The target was a bacterial DUF6194 domain-containing protein, of which the sequence below may represent a single domain.

Target sequence: MNLKKAKVMTSPDVAAIATYLTAPPYHAEVTEALSALFFFAPPDARQPADHRRPFATLVISDDHDAASDLNRPGVFRLNIGVGRSTFQQLFAGEQPQAFTALDTLMPHPVYAGAHWVCVLNPSTATFDRLGPLLDEAYQMAKARLARKQTLG

The starting design was a helical minibinder of 64 residues: KFFKLVEKQIKILIKYFSKKGYDPEEVRKELEKVVAEFRKEYDEDDDAYALFIYMILYLKNYVN

A model of the two together, with the target as the first chain:
Amino acid sequence: MNLKKAKVMTSPDVAAIATYLTAPPYHAEVTEALSALFFFAPPDARQPADHRRPFATLVISDDHDAASDLNRPGVFRLNIGVGRSTFQQLFAGEQPQAFTALDTLMPHPVYAGAHWVCVLNPSTATFDRLGPLLDEAYQMAKARLARKQTLG
Amino acid sequence: KFFKLVEKQIKILIKYFSKKGYDPEEVRKELEKVVAEFRKEYDEDDDAYALFIYMILYLKNYVN
Repeated sequence: MNLKKAKVMTSPDVAAIATYLTAPPYHAEVTEALSALFFFAPPDARQPADHRRPFATLVISDDHDAASDLNRPGVFRLNIGVGRSTFQQLFAGEQPQAFTALDTLMPHPVYAGAHWVCVLNPSTATFDRLGPLLDEAYQMAKARLARKQTLG
Repeated sequence: KFFKLVEKQIKILIKYFSKKGYDPEEVRKELEKVVAEFRKEYDEDDDAYALFIYMILYLKNYVN
């Protein structure tokens, strides 16, 4: 029988982040495929579930891209789809020397052109600061479906 | 840009599913359907990552 040890961790793991995103207020629906979790805003009665956008993803291997060396044990990448203005404010057009640093907010190495950002293994302090980015990504994903419906 | 990224996405998924025993030509044919449908319905500039995720989910359902 394994006794539960006192926790020494200062940062959330994949399971903790998924629990956070699937809990209120997001109630995200999660789908797993190809060593990744994809988080979607749940449908509401006015918006059909089809053609929904993920607002965040968690990737745990290099199956998607090799830019961040995710095959290191315990390393994962949290990706967040923010808006152009927020993306420009965060980075001012600068790019990192490498996309492998932990606990560091960076442009997504592949999808920065779509204003995705990423952090490898965020500390609790960094994750807390990602809250407004997650909120924005969530609202943008919902608003895109609403925009298509209300333009008609 | 968008088309260059889409071809890279398709090649990644063909490689992944070929290792699982799926015919590369059949996988490409199915993914090209997803791309064609996506282009009819979505803005190409903002949705490159969503397209990749749709391809992944389509293949997950196709192979099951």

The site on the target combined strand residues, including Phe38, Thr57 and Trp116, with loops bearing Leu34, His51 to Pro54, Asp63, His64 and Tyr111, and the helical residues Arg144 and Lys148. The binder met this surface through its first and third helices and the loop preceding the third.

All structures and binding outcomes were predicted from modeled interfaces, and none was measured. Each mutant was made from, and compared with, the best design so far, called the parent sequence.

## Mutant 1: Gln9Phe/Lys60Arg

Gln9, in the binder's first helix, hydrogen-bonded to target Tyr111, and Lys60, in the third, to the backbone of target Glu32. Replacing both was strongly disfavored by the calculation. The mutant could not be placed reliably on the target, so neither edit could be singled out as the cause.

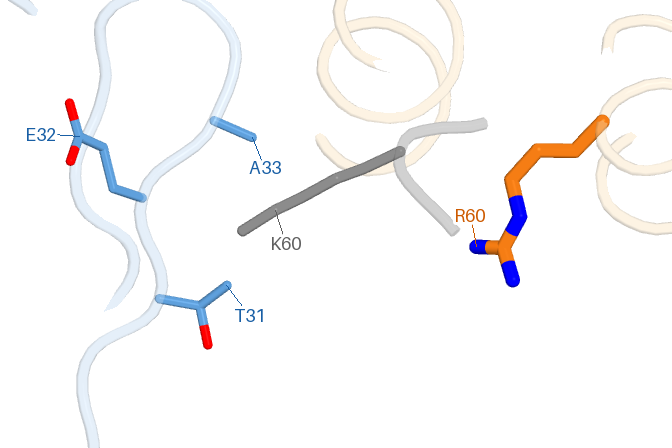
Lys60Arg is overlaid on the parent's pose near target Thr31, Glu32 and Ala33, with the old side chain gray, the new one orange and target residues blue. Throughout, dashed lines are the polar contacts of just the one model drawn; the text goes by what most predictions agree on, which may be fewer bonds.

## Mutant 2: Leu5Gln

Leu5, in the binder's first helix, rested against target Tyr111. With glutamine there, the ranking was essentially unchanged, and the edit was not kept. Gln5 only grazed target Val110 and Tyr111, suggesting that close packing here mattered little. Binder Tyr54 also lost its hydrogen bonds to the target backbone.

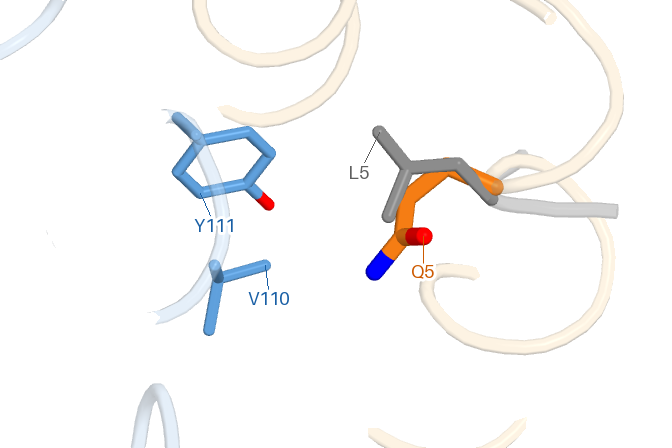
Leu5Gln is shown beside target Val110 and Tyr111.

## Mutant 3: Tyr49Phe

Binder Tyr49, in the third helix, lay against target Thr57, Tyr111 and Trp116 and hydrogen-bonded to Thr57. Without its hydroxyl, the design ranked far lower. Phenylalanine kept the packing but not the hydrogen bond, which pointed to that bond as important, although contacts also shifted elsewhere.

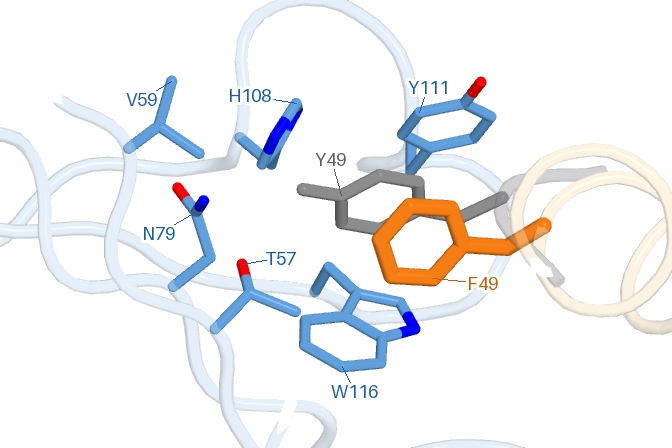
Tyr49Phe is shown among target Thr57, Tyr111, Trp116 and their neighbors.

## Mutant 4: Phe52Ser

Serine replaced binder Phe52, a third-helix residue that leaned on target His64. The edit was computed to be unfavorable. Ser52 formed a hydrogen bond to target Tyr111 instead, which probably could not compensate for the lost aromatic packing.

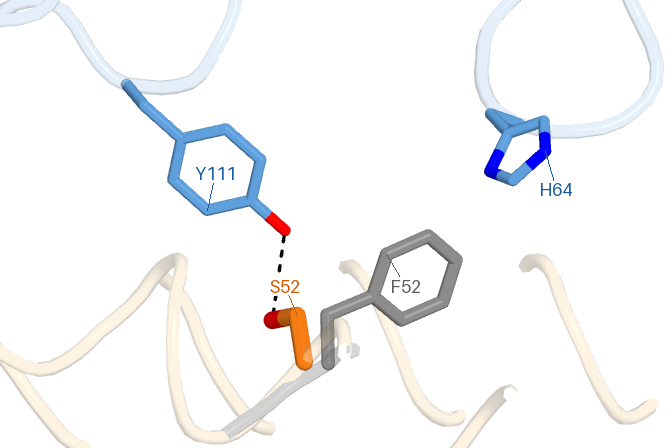
Phe52Ser appears with target His64 and Tyr111.

## Mutant 5: Ile53Arg

Ile53, in the binder's third helix, made nonpolar contact with target Phe38 and Pro54. The calculation strongly disfavored arginine in its place. The new side chain kept those partners, reached target Phe40 and hydrogen-bonded to the backbone of target Arg52. Burying a long, charged group in a hydrophobic patch may have outweighed these gains.

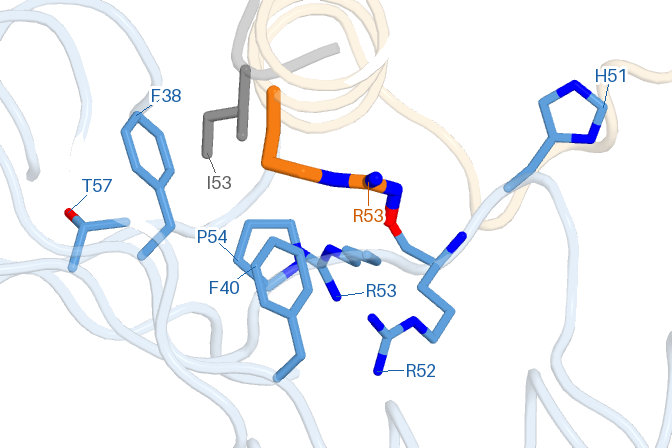
The binder's Ile53Arg edit is shown with target Phe38, Phe40, Arg52 and Pro54.

## Mutant 6: Leu5Met

Binder Leu5, in contact with target Tyr111, was exchanged for methionine. The mutant ranked about level with the parent sequence, which was retained. Met5 preserved the contact, as might be expected of a similar hydrophobic residue, and a new salt bridge from binder Glu41 to target Lys148 brought no evident benefit.

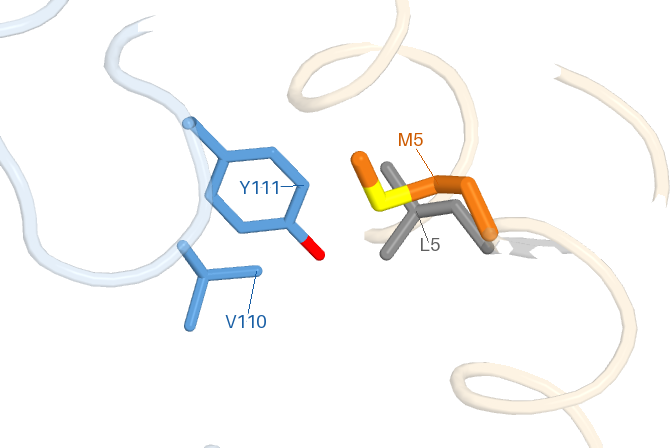
Leu5Met is drawn next to target Val110 and Tyr111.

## Mutant 7: Leu5Ala/Tyr49Trp

These edits shortened binder Leu5, which touched target Tyr111, and enlarged binder Tyr49, which touched Thr57, Tyr111 and Trp116. Together they ranked far lower. Ala5 made no lasting contact, while Trp49 kept the aromatic partners but lost Thr57. Given the earlier tolerance at position 5, Trp49 was the likelier cause, though it was not tested alone.

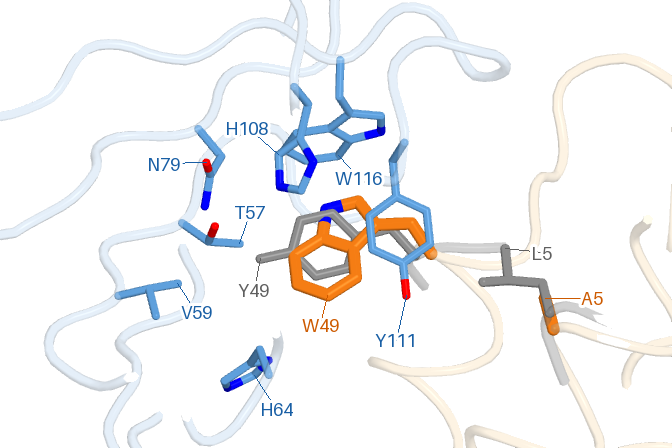
Tyr49Trp and Leu5Ala are shown with target Thr57, His64, Tyr111 and Trp116.

## Mutant 8: Asp43Trp/Ile53Trp

Tryptophan replaced both binder Asp43, a loop residue with no stable target partner, and binder Ile53, which sat against target Phe38 and Pro54. The pair was computed to be highly unfavorable. Trp43 remained unengaged, whereas Trp53 additionally reached target Thr31 and Phe40. Its bulk may have fitted poorly, but the effects of the edits could not be separated.

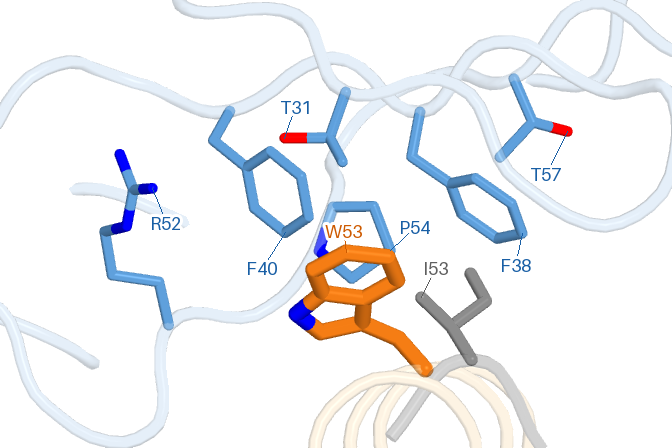
Ile53Trp is shown amid target Thr31, Phe38, Phe40 and Pro54.

## Mutant 9: Tyr49Lys/Phe52Leu

This mutant removed the rings of binder Tyr49, which met target Thr57, Tyr111 and Trp116, and binder Phe52, which met His64. It ranked far below the parent sequence. No dependable binding arrangement emerged, so any role for the lost aromatic packing or the added charge remained conjecture.

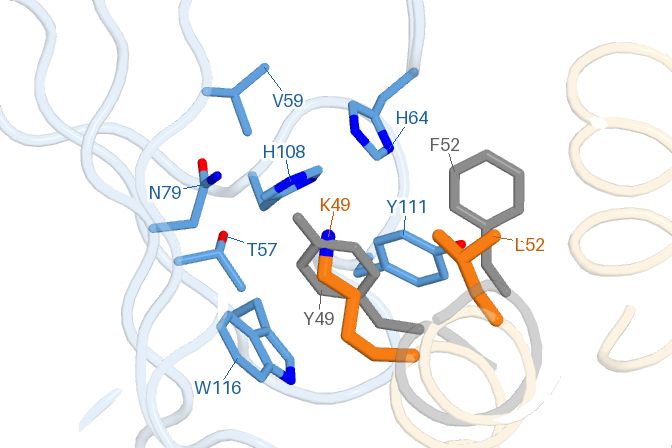
Tyr49Lys and Phe52Leu are drawn with target Thr57, His64, Tyr111 and Trp116.

## Mutant 10: Asp43Glu/Tyr49Ser

The binder's unengaged Asp43 was lengthened, and Tyr49, its hydrogen-bond partner for target Thr57, was reduced to serine. The combination was strongly disfavored. Glu43 found no steady partner, and Ser49 touched target Tyr111 and hydrogen-bonded to Trp116 but missed Thr57. A hydroxyl without the ring's reach was apparently insufficient, although Glu43 may also have contributed.

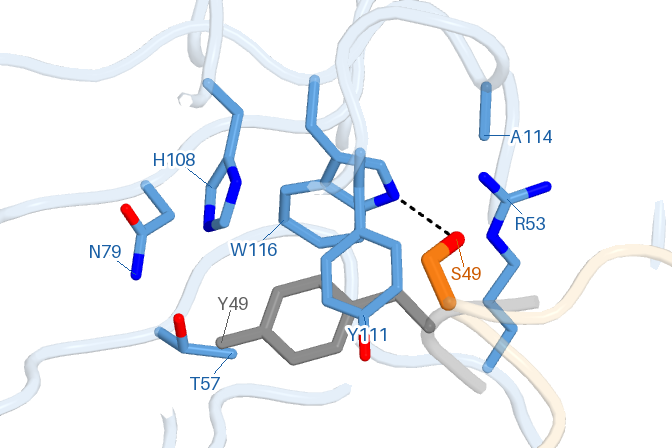
Tyr49Ser appears with target Thr57, Tyr111, Trp116 and nearby residues.

## Mutant 11: Phe52Val

Binder Phe52, which lay against target His64, became valine. The design ranked lower. Val52 touched target Tyr111 instead, and binder Gln9 and Ala48 lost their contacts with that residue. As with serine, the shorter side chain seemed unable to reach His64.

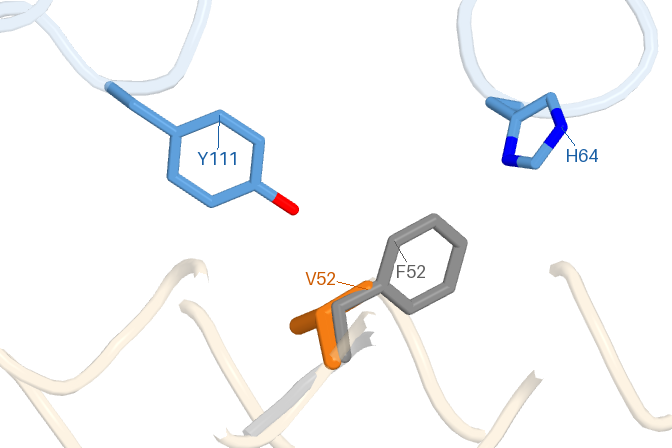
Phe52Val is shown near target His64 and Tyr111.

## Mutant 12: Leu13Met/Tyr16Leu

In the binder's first helix, Leu13 only brushed target Leu34, while Tyr16 contacted Leu34 and Asp63. Editing both was computed to be about neutral, and neither edit was kept. Met13 settled against Leu34 and Leu16 retained only Asp63, so one edit may have offset the other.

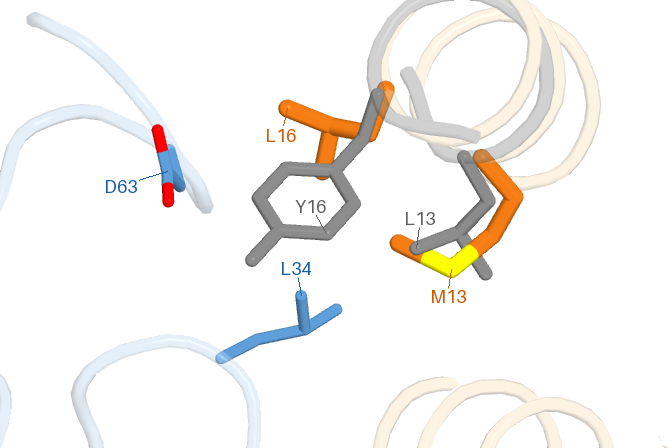
Tyr16Leu and Leu13Met are shown with target Leu34 and Asp63.

## Mutant 13: Tyr49Met

Methionine replaced binder Tyr49 at its contact with target Thr57, Tyr111 and Trp116. The calculation disfavored the edit. Met49 stayed against the aromatic residues but lost Thr57, again suggesting a need for that hydrogen bond. The contacts did not explain why methionine cost less than phenylalanine.

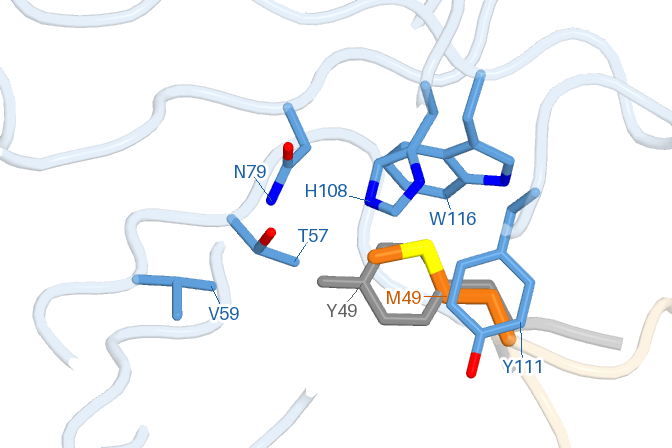
Tyr49Met is drawn among target Thr57, Tyr111 and Trp116.

## Mutant 14: Tyr42His/Tyr49Met

Tyr49Met was combined with an edit to binder Tyr42, a loop residue that lay against target His51 and hydrogen-bonded to its backbone. This mutant ranked far lower. His42 made only glancing contact with target Arg53, while Met49 touched Asn79, Tyr111 and Trp116. The drop exceeded that for Tyr49Met alone, implying a further cost from His42, perhaps through lost packing against His51.

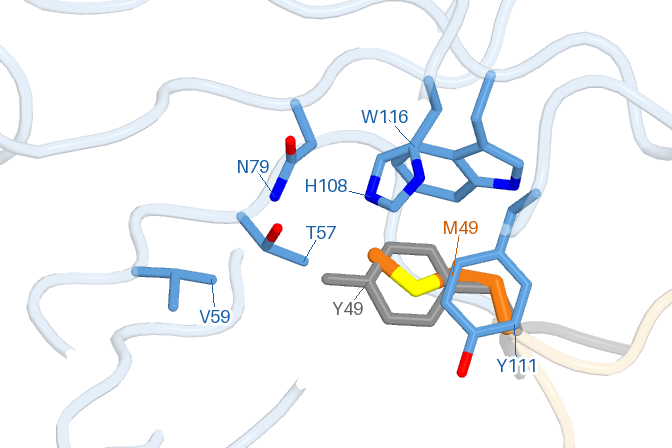
Tyr49Met is shown with target Thr57, Asn79, Tyr111 and Trp116.

## Mutant 15: Ile12Thr/Tyr42Phe

Threonine replaced binder Ile12, a first-helix residue that skimmed target Asp63 and His64, and phenylalanine replaced binder Tyr42, the partner of target His51. The pair was favored by the calculation, and this mutant replaced the starting design as the parent sequence. Thr12 packed against His64, Phe42 held His51 without the hydrogen bond, and binder Glu41 gained a salt bridge to target Lys148. The ring thus appeared sufficient at position 42, although neither edit could be credited alone.

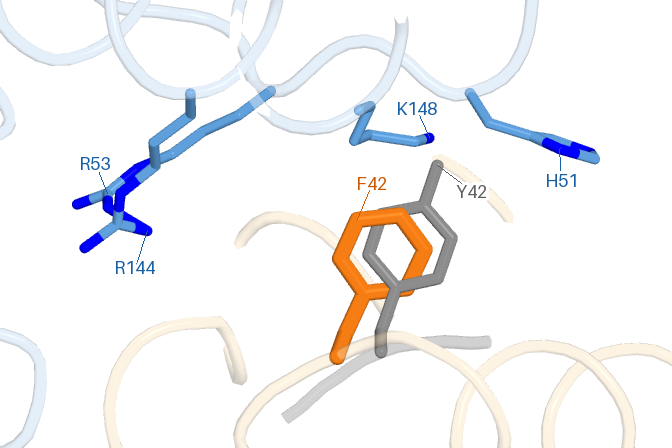
Tyr42Phe is shown with target His51, Arg53, Arg144 and Lys148.

## Mutant 16: Tyr54Phe

In the new parent sequence, third-helix Tyr54 rested on target His51 and Arg52 and hydrogen-bonded to their backbone. Phenylalanine ranked higher and was carried forward. It kept the packing without the hydrogen bonds, which may not have repaid the cost of removing water from the tyrosine hydroxyl.

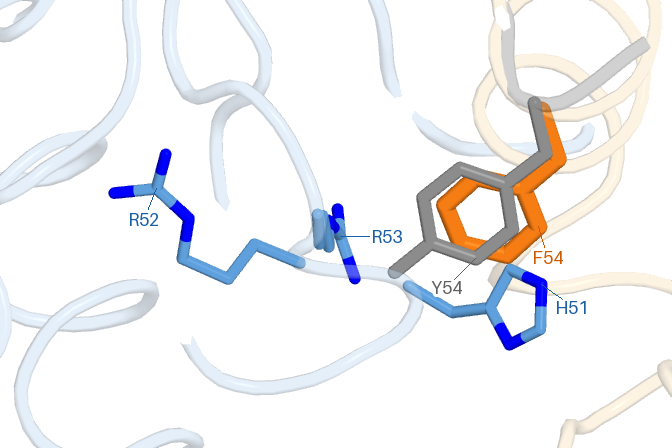
Tyr54Phe appears beside target His51, Arg52 and Arg53.

## Mutant 17: Asp47His

Asp47, in the binder's loop, formed salt bridges with target Arg53 and Arg144. Histidine there was computed to be unfavorable and was not kept. His47 touched Arg53 but formed no salt bridge, suggesting that this basic patch was better matched by a negative charge.

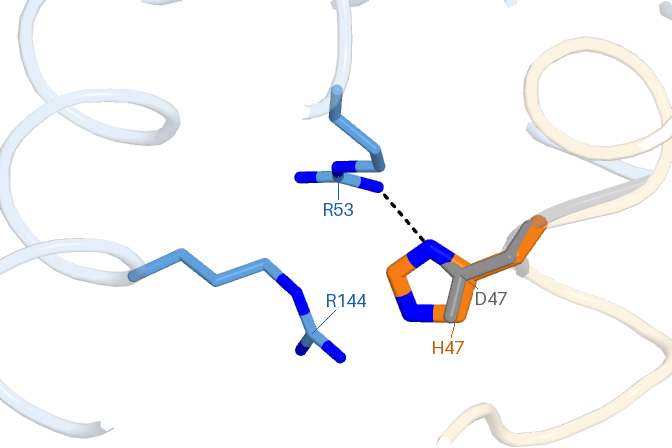
Asp47His is shown with target Arg53 and Arg144.

## Final design and target preferences

The best design overall was mutant 16, which carried Ile12Thr/Tyr42Phe/Tyr54Phe. It ranked higher than the starting design, and its interface was predicted with confidence.

Final sequence: KFFKLVEKQIKTLIKYFSKKGYDPEEVRKELEKVVAEFRKEFDEDDDAYALFIFMILYLKNYVN

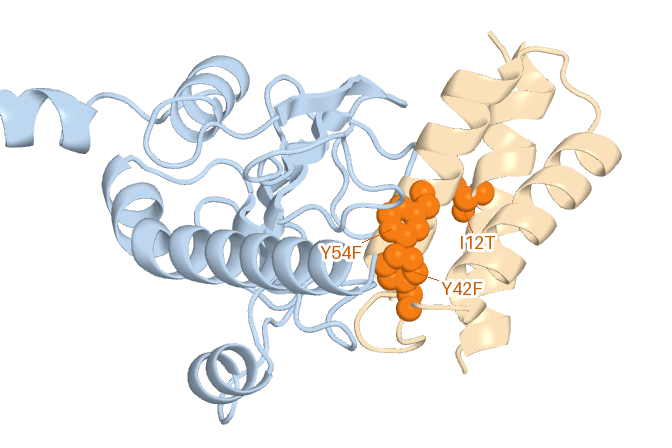
The final complex is shown with the target pale blue, the binder pale orange and the side chains changed by Ile12Thr/Tyr42Phe/Tyr54Phe as orange spheres.

The predictions favored an interface built around the binder's third helix. Position 49 called for tyrosine, with its ring against target Tyr111 and Trp116 and its hydroxyl bonded to Thr57, and every mutant lacking it ranked lower. Phenylalanine at position 52, against target His64, outranked smaller side chains, and the compact, nonpolar isoleucine at position 53 suited target Phe38 and Pro54.

Near target His51, the calculation favored phenylalanine at binder position 54 and, when paired with Thr12, at position 42. A tyrosine hydroxyl was therefore valuable toward Thr57 but dispensable toward this loop. Aspartate was preferred at binder position 47, facing target Arg53 and Arg144, while positions 5, 13 and 16 tolerated some variation.

The predictions argued against replacing binder Tyr49, shrinking Phe52, putting positive charge or probably great bulk at position 53, and neutralizing Asp47. Added contacts alone did not ensure better predicted binding, which seemed to depend more on matching each side chain's size and polarity to the surface it faced.